Biochemist: The target is a bacterial PemK/MazF family toxin from a type II toxin-antitoxin system.

Target sequence: MNKGEVWFVEFPLEEDESKSINRPVIVLDENILGVLSVKITKHKARKEDPYDIPIIYWEEASLRLASTARVSKVTLLTKDSFIFKIGNLHPDDLSRIEDMYRKFLKDNGAI

Starting nanobody: QVQLQESGGGLVQPGGSLRLSCAASGTLFKINYFGWYRQAPGKERELVASITNRDNTNYAESVEGRFTISRDNVKNTLYLQMNSLKPEDTAMYYCRDFWEKSWGQGTQVTVSS

Computed backbone of the complex, before any changes:
Amino acid sequence: MNKGEVWFVEFPLEEDESKSINRPVIVLDENILGVLSVKITKHKARKEDPYDIPIIYWEEASLRLASTARVSKVTLLTKDSFIFKIGNLHPDDLSRIEDMYRKFLKDNGAI
Amino acid sequence: QVQLQESGGGLVQPGGSLRLSCAASGTLFKINYFGWYRQAPGKERELVASITNRDNTNYAESVEGRFTISRDNVKNTLYLQMNSLKPEDTAMYYCRDFWEKSWGQGTQVTVSS
Repeated sequence: MNKGEVWFVEFPLEEDESKSINRPVIVLDENILGVLSVKITKHKARKEDPYDIPIIYWEEASLRLASTARVSKVTLLTKDSFIFKIGNLHPDDLSRIEDMYRKFLKDNGAI
Repeated sequence: QVQLQESGGGLVQPGGSLRLSCAASGTLFKINYFGWYRQAPGKERELVASITNRDNTNYAESVEGRFTISRDNVKNTLYLQMNSLKPEDTAMYYCRDFWEKSWGQGTQVTVSS
């Protein structure tokens, strides 16, 4: 898996990790611990979360609907969660999301 | 209410071909993602092919080059063309709408000399 790929995954529920829903994610990195992934949702960017990024070129990425990247919901997923590759994120969308991810890390003292 | 109906399975000799169909209703067929799974006796279901709403396809390594997934958005029908069939392809084949998490009832494919 490569950075900027969009995958359909089994995403565990926060309330009950034995259950999941299928949803798209953006791959930011793959390492020995897992696949660093940004959650994608059909809901509009929330004003109360400054890390929500609208995906402009969602059709070119084969997303079903206009979608939002929730950078604050970045998650390390196991490879077993990954079902199949949907497409690739447009470079402009990837750039905005990577910039926000770096901001998210800085704001939370990780860099 | 999603309904998925597979057909086209049967008994075939090694090296033969079959074309599976999956008729879908009650789903957003044109925009949803679909796939074919198979389950051999005593094994877990495995994904063999998937297709997105933009016709991006993925295949399991074991079927790459032999199987072709396609969709007809006018007929709301998913297809799996299976060529160069091997005994290892013997399984129950299921179609799936990944967004609705729905399954069909399956169609049996048996590859035997």

Where is the site?

Structural biologist: It spans the target's strand residues Phe8, Asn22 and Ile83 to Gly87, loop residues Ser62 to Arg64, and helical Glu59. Numbering is sequential along each chain, with no antibody scheme. Structures and binding effects are all predictions, presumably reasonable but unmeasured.

Biochemist: Each step changes the template, our best binder so far. Tell me whether N53L affects binding.

Structural biologist: It seems to: predicted binding weakens sharply. CDR2's Asn53 only grazes the target's Ser62, Leu63 and Arg64, yet with leucine no reliable pose emerges. Such slight contacts don't explain the loss.

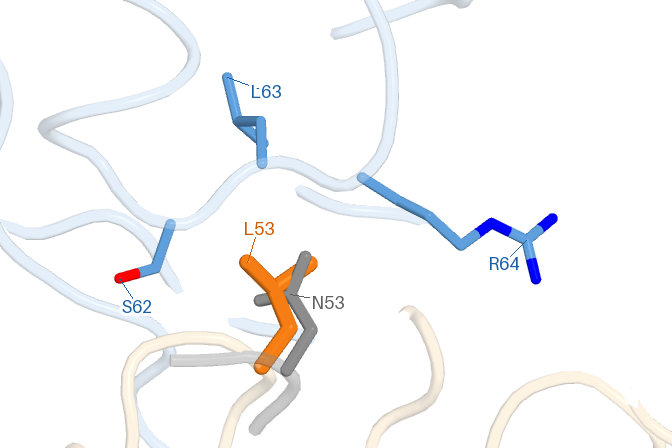
N53L near the target's Ser62, Leu63 and Arg64, with the old side chain gray, the new one orange and target residues blue. Each close-up shows one of several predicted models, with close polar atoms joined by dashes; some don't hold up in repeat predictions, and the text doesn't count them.

Biochemist: Does Y33H retain less affinity than the template?

Structural biologist: Yes, far less is predicted, and its placement is uncertain. CDR1's Tyr33 rests against the target's Phe8, Phe84 and Ile86 and hydrogen-bonds to the Ser62 backbone. Smaller, more polar histidine probably cannot do both jobs.

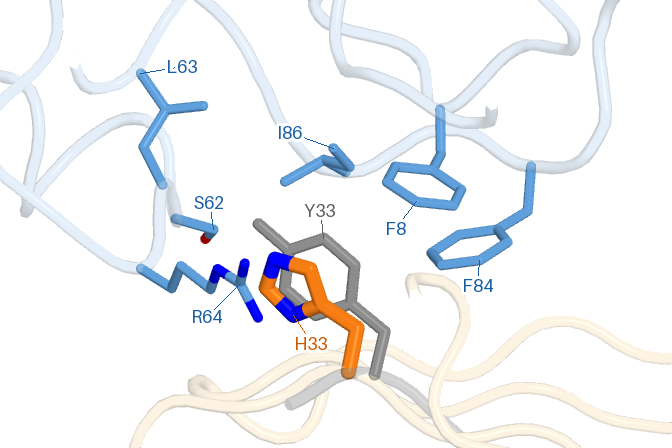
Y33H with the target's Phe8, Ser62, Phe84 and Ile86.

Biochemist: Would you keep K30R/W99N or drop it?

Structural biologist: Keep it as the template; predicted binding improves. CDR1 position 30 makes no lasting contact either way. In CDR3, Trp99 touches the target's Phe8, Pro24 and Arg64, while Asn99 touches only Arg64. The binder's Tyr33 gains contact with Arg64, and its Lys101 loses a hydrogen bond to the target's Ser20 backbone. Less bulk may let Arg64 settle against Tyr33, but neither swap can be credited alone.

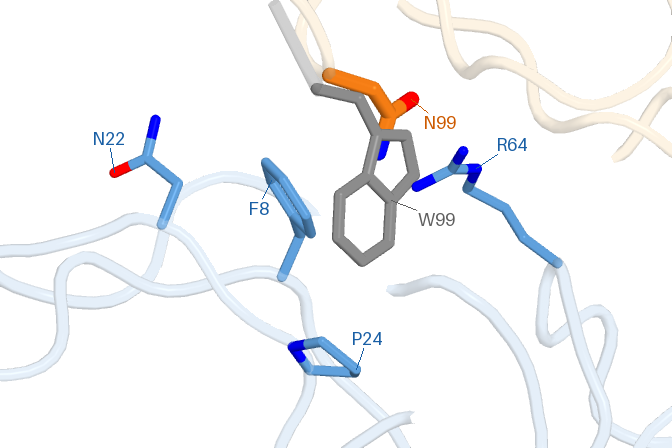
W99N with the target's Phe8, Pro24 and Arg64.

Biochemist: How does R54Y compare with the template?

Structural biologist: It falls far short in the prediction. CDR2's Arg54 leans on the target's Ser62. Tyrosine keeps that contact and also touches and hydrogen-bonds to Glu59, so the contacts don't account for the drop.

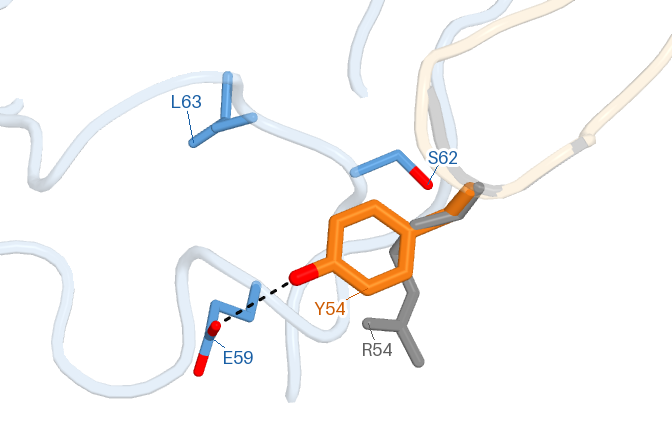
R54Y with the target's Glu59 and Ser62.

Biochemist: Tell me whether T52V affects binding.

Structural biologist: Predicted binding weakens greatly, leaving no dependable pose. CDR2's Thr52 sits against the target's Ile86. Valine is similarly shaped but has no hydroxyl, so I suspect that group supports the loop.

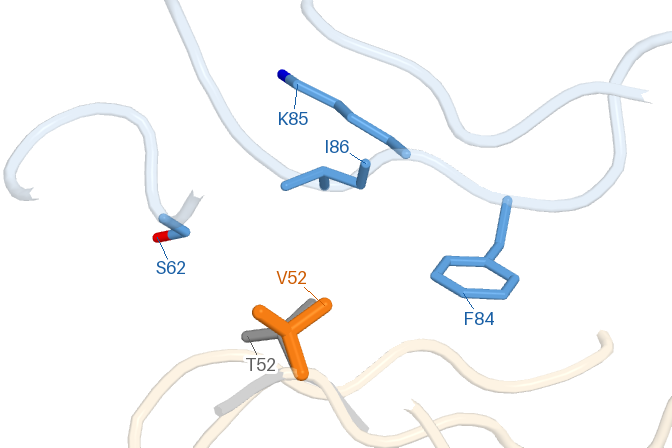
T52V with the target's Ser62, Phe84 and Ile86.

Biochemist: Does R54K retain less affinity?

Structural biologist: No, about the same is predicted, so the template stays. Lysine keeps the contact with the target's Ser62 and adds a salt bridge to Glu59. Perhaps the cost of shedding water offsets that attraction.

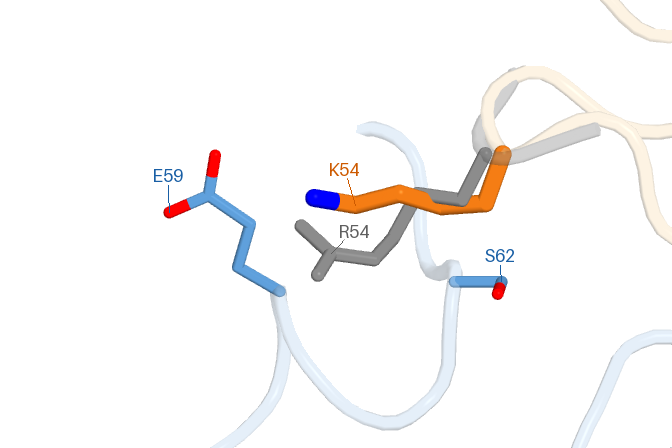
R54K with the target's Glu59 and Ser62.

Biochemist: Would you keep N58W?

Structural biologist: Drop it; predicted binding suffers. CDR2's Asn58 touches the target's Phe84 and hydrogen-bonds to the Lys85 backbone. Tryptophan touches both but loses the bond, which extra nonpolar surface apparently cannot replace.

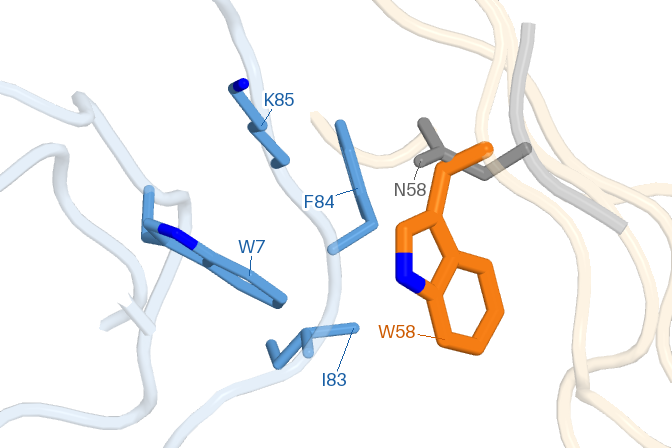
N58W with the target's Phe84 and Lys85.

Biochemist: How does F98L compare with the template?

Structural biologist: Its computed affinity is far lower. CDR3's Phe98 nestles against the target's Phe8, Ile83 and Phe84. Leucine loses Ile83, though its backbone gains a hydrogen bond to Asn22. This hydrophobic patch probably needs the broader aromatic ring.

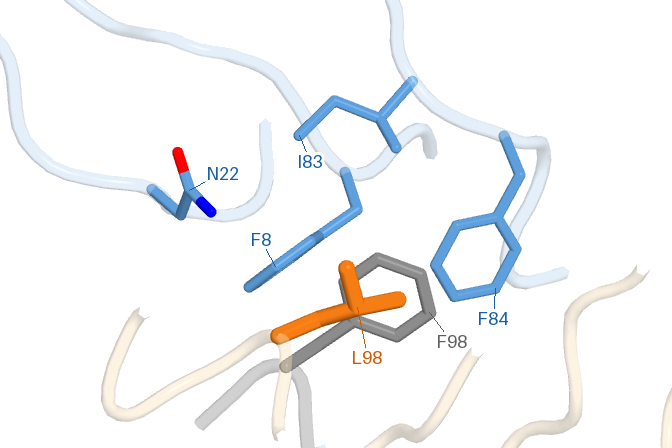
F98L with the target's Phe8, Asn22, Ile83 and Phe84.

Biochemist: Does N56S affect binding?

Structural biologist: It seems to: modelled binding weakens. CDR2's Asn56 hydrogen-bonds to the target's Ser62 and the Ile86 backbone. Serine only brushes them, presumably being too short to bridge the two, and contacts gained elsewhere don't compensate.

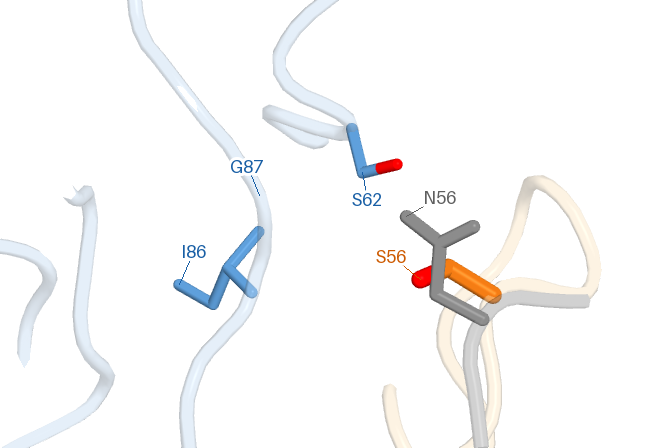
N56S with the target's Ser62 and Ile86.

Biochemist: Does R54T retain less affinity?

Structural biologist: No, it is predicted to hold more, and becomes the template. Like arginine, threonine rests on the target's Ser62, but it adds a hydrogen bond there. A short hydroxyl-bearing side chain may make that bond with little loss of flexibility.

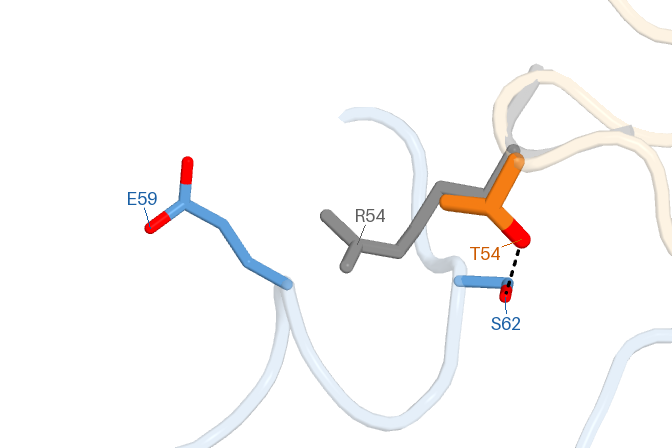
R54T with the target's Glu59 and Ser62.

Biochemist: Would you keep N32A/Y33H?

Structural biologist: Drop it; predicted binding suffers badly, with no trustworthy pose. Alanine cannot make the side-chain hydrogen bonds available to CDR1's Asn32, which bonds to the target's Arg64, and Tyr33's ring is replaced too. Y33H alone was already very damaging, so the alanine's share is unknown.

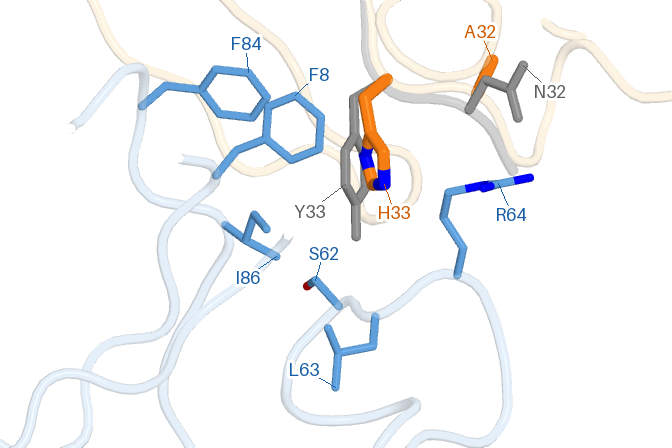
N32A/Y33H laid onto the earlier design's pose, with the target's Phe8, Ser62, Arg64 and Phe84.

Biochemist: How does T52V compare now that the binder has Thr54?

Structural biologist: It again falls far short in the prediction and finds no convincing pose. Thr52 still meets the target's Ile86 in this template, and matching its shape without its hydroxyl seems insufficient.

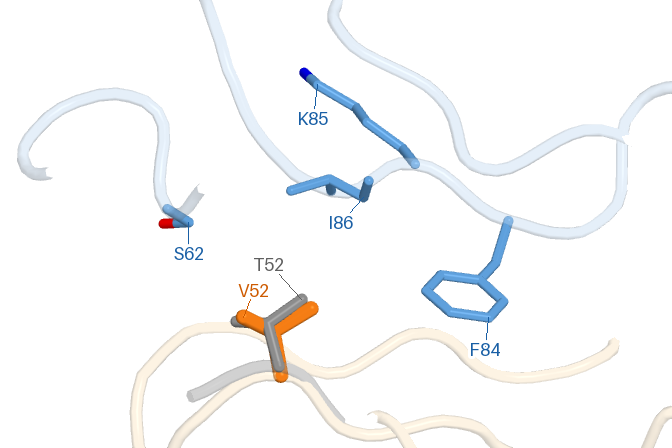
T52V with the target's Ser62, Phe84 and Ile86.

Biochemist: Tell me whether Y33F affects binding.

Structural biologist: Predicted binding weakens drastically, and the pose becomes unreliable. Phenylalanine keeps the ring that meets the target's Phe8, Arg64, Phe84 and Ile86, but lacks the hydroxyl. That suggests Tyr33's bond to the Ser62 backbone is crucial.

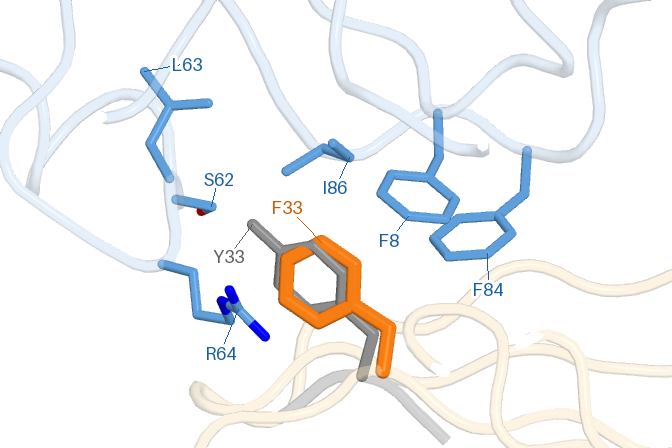
Y33F with the target's Phe8, Ser62, Arg64, Phe84 and Ile86.

Biochemist: Does T54R/N99W retain less affinity?

Structural biologist: Yes, far less by prediction. Arg54 trades the hydrogen bond with the target's Ser62 for a salt bridge to Glu59. Trp99 regains Phe8 and Pro24, while the binder's Tyr33 loses Arg64. Only K30R separates this variant from the start, so that swap alone seems unlikely to explain the earlier gain.

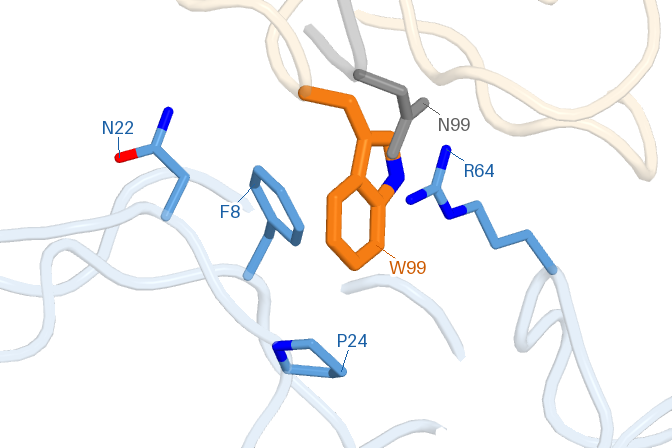
N99W with the target's Phe8, Pro24 and Arg64.

Biochemist: Would you keep K101E?

Structural biologist: Keep it as the template; predicted binding improves. CDR3's Lys101 skims the target's Ile21, and glutamate merely skims Asn22. The charge reversal might help at a distance, but direct contacts offer no explanation.

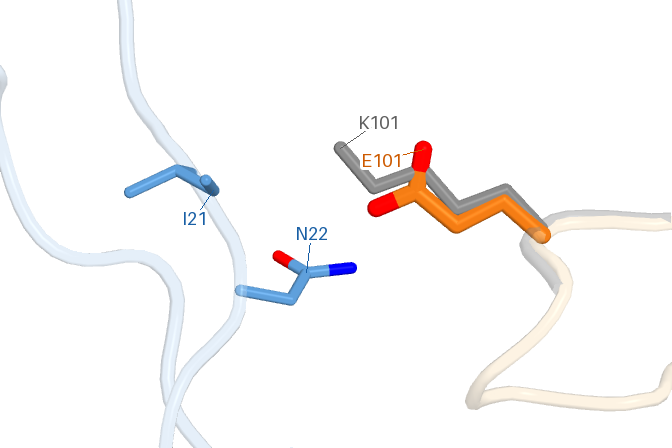
K101E with the target's Ile21 and Asn22.

Biochemist: How does S50Q/T54R compare with the template?

Structural biologist: It is predicted to fall far short. In CDR2, Gln50 touches the target's Phe84 as serine does, but the binder's Asn58 loses Phe84 and its framework Leu47 loses Ile83. Arg54 hydrogen-bonds to the Glu59 backbone instead of Ser62. Either swap could contribute.

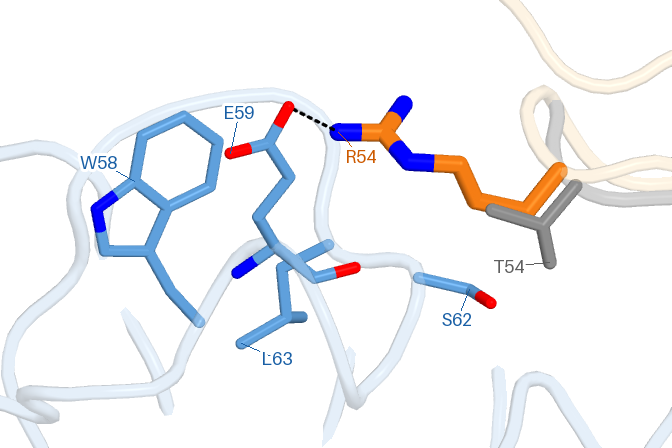
T54R with the target's Glu59 and Ser62.

Biochemist: Does S50I affect binding?

Structural biologist: It seems to: computed binding weakens. Isoleucine keeps serine's contact with the target's Phe84, but the binder's Leu47 and Asn58 again lose Ile83 and Phe84, respectively. Larger residues here, polar or not, may prop the surfaces apart.

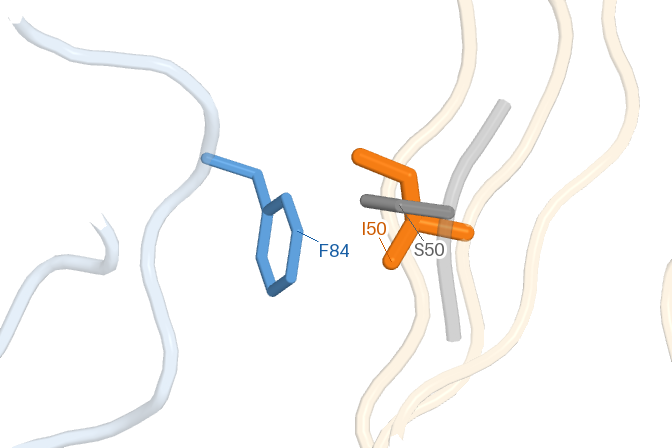
S50I with the target's Phe84.

Biochemist: Which design is best overall?

Structural biologist: The one carrying K30R/R54T/W99N/K101E. It has a confidently modelled interface and is predicted to bind far better than the start.

Final sequence: QVQLQESGGGLVQPGGSLRLSCAASGTLFRINYFGWYRQAPGKERELVASITNTDNTNYAESVEGRFTISRDNVKNTLYLQMNSLKPEDTAMYYCRDFNEESWGQGTQVTVSS

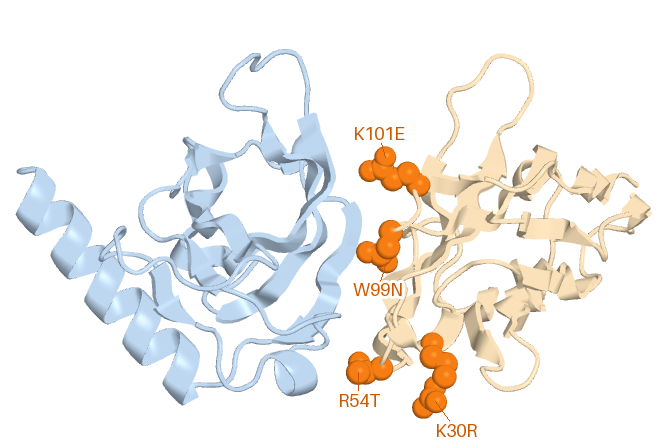
The whole final complex, with the target pale blue, the binder pale orange and side chains that differ from the start as orange spheres.

Biochemist: So what does this target want?

Structural biologist: The predictions favor aromatic rings against its hydrophobic patch of Phe8, Ile83, Phe84 and Ile86, supplied by the binder's Phe98 and Tyr33, the latter complete with its hydroxyl. Around them they favor compact polar side chains: Thr54 and Asn56 bonding to the target's Ser62, Asn56 and Asn58 to its strand backbone, and Thr52 against Ile86. A small Ser50 appears to let Leu47 reach the target's Ile83. The binder's Asn32 and Asn99 meet Arg64, though neither is tested alone, and glutamate is preferred to lysine at binder position 101.

They argue against added bulk at binder positions 50 and 58, against nonpolar replacements for Thr52 or Asn53, and against reaching for the target's Glu59, where new contacts bring no predicted gain.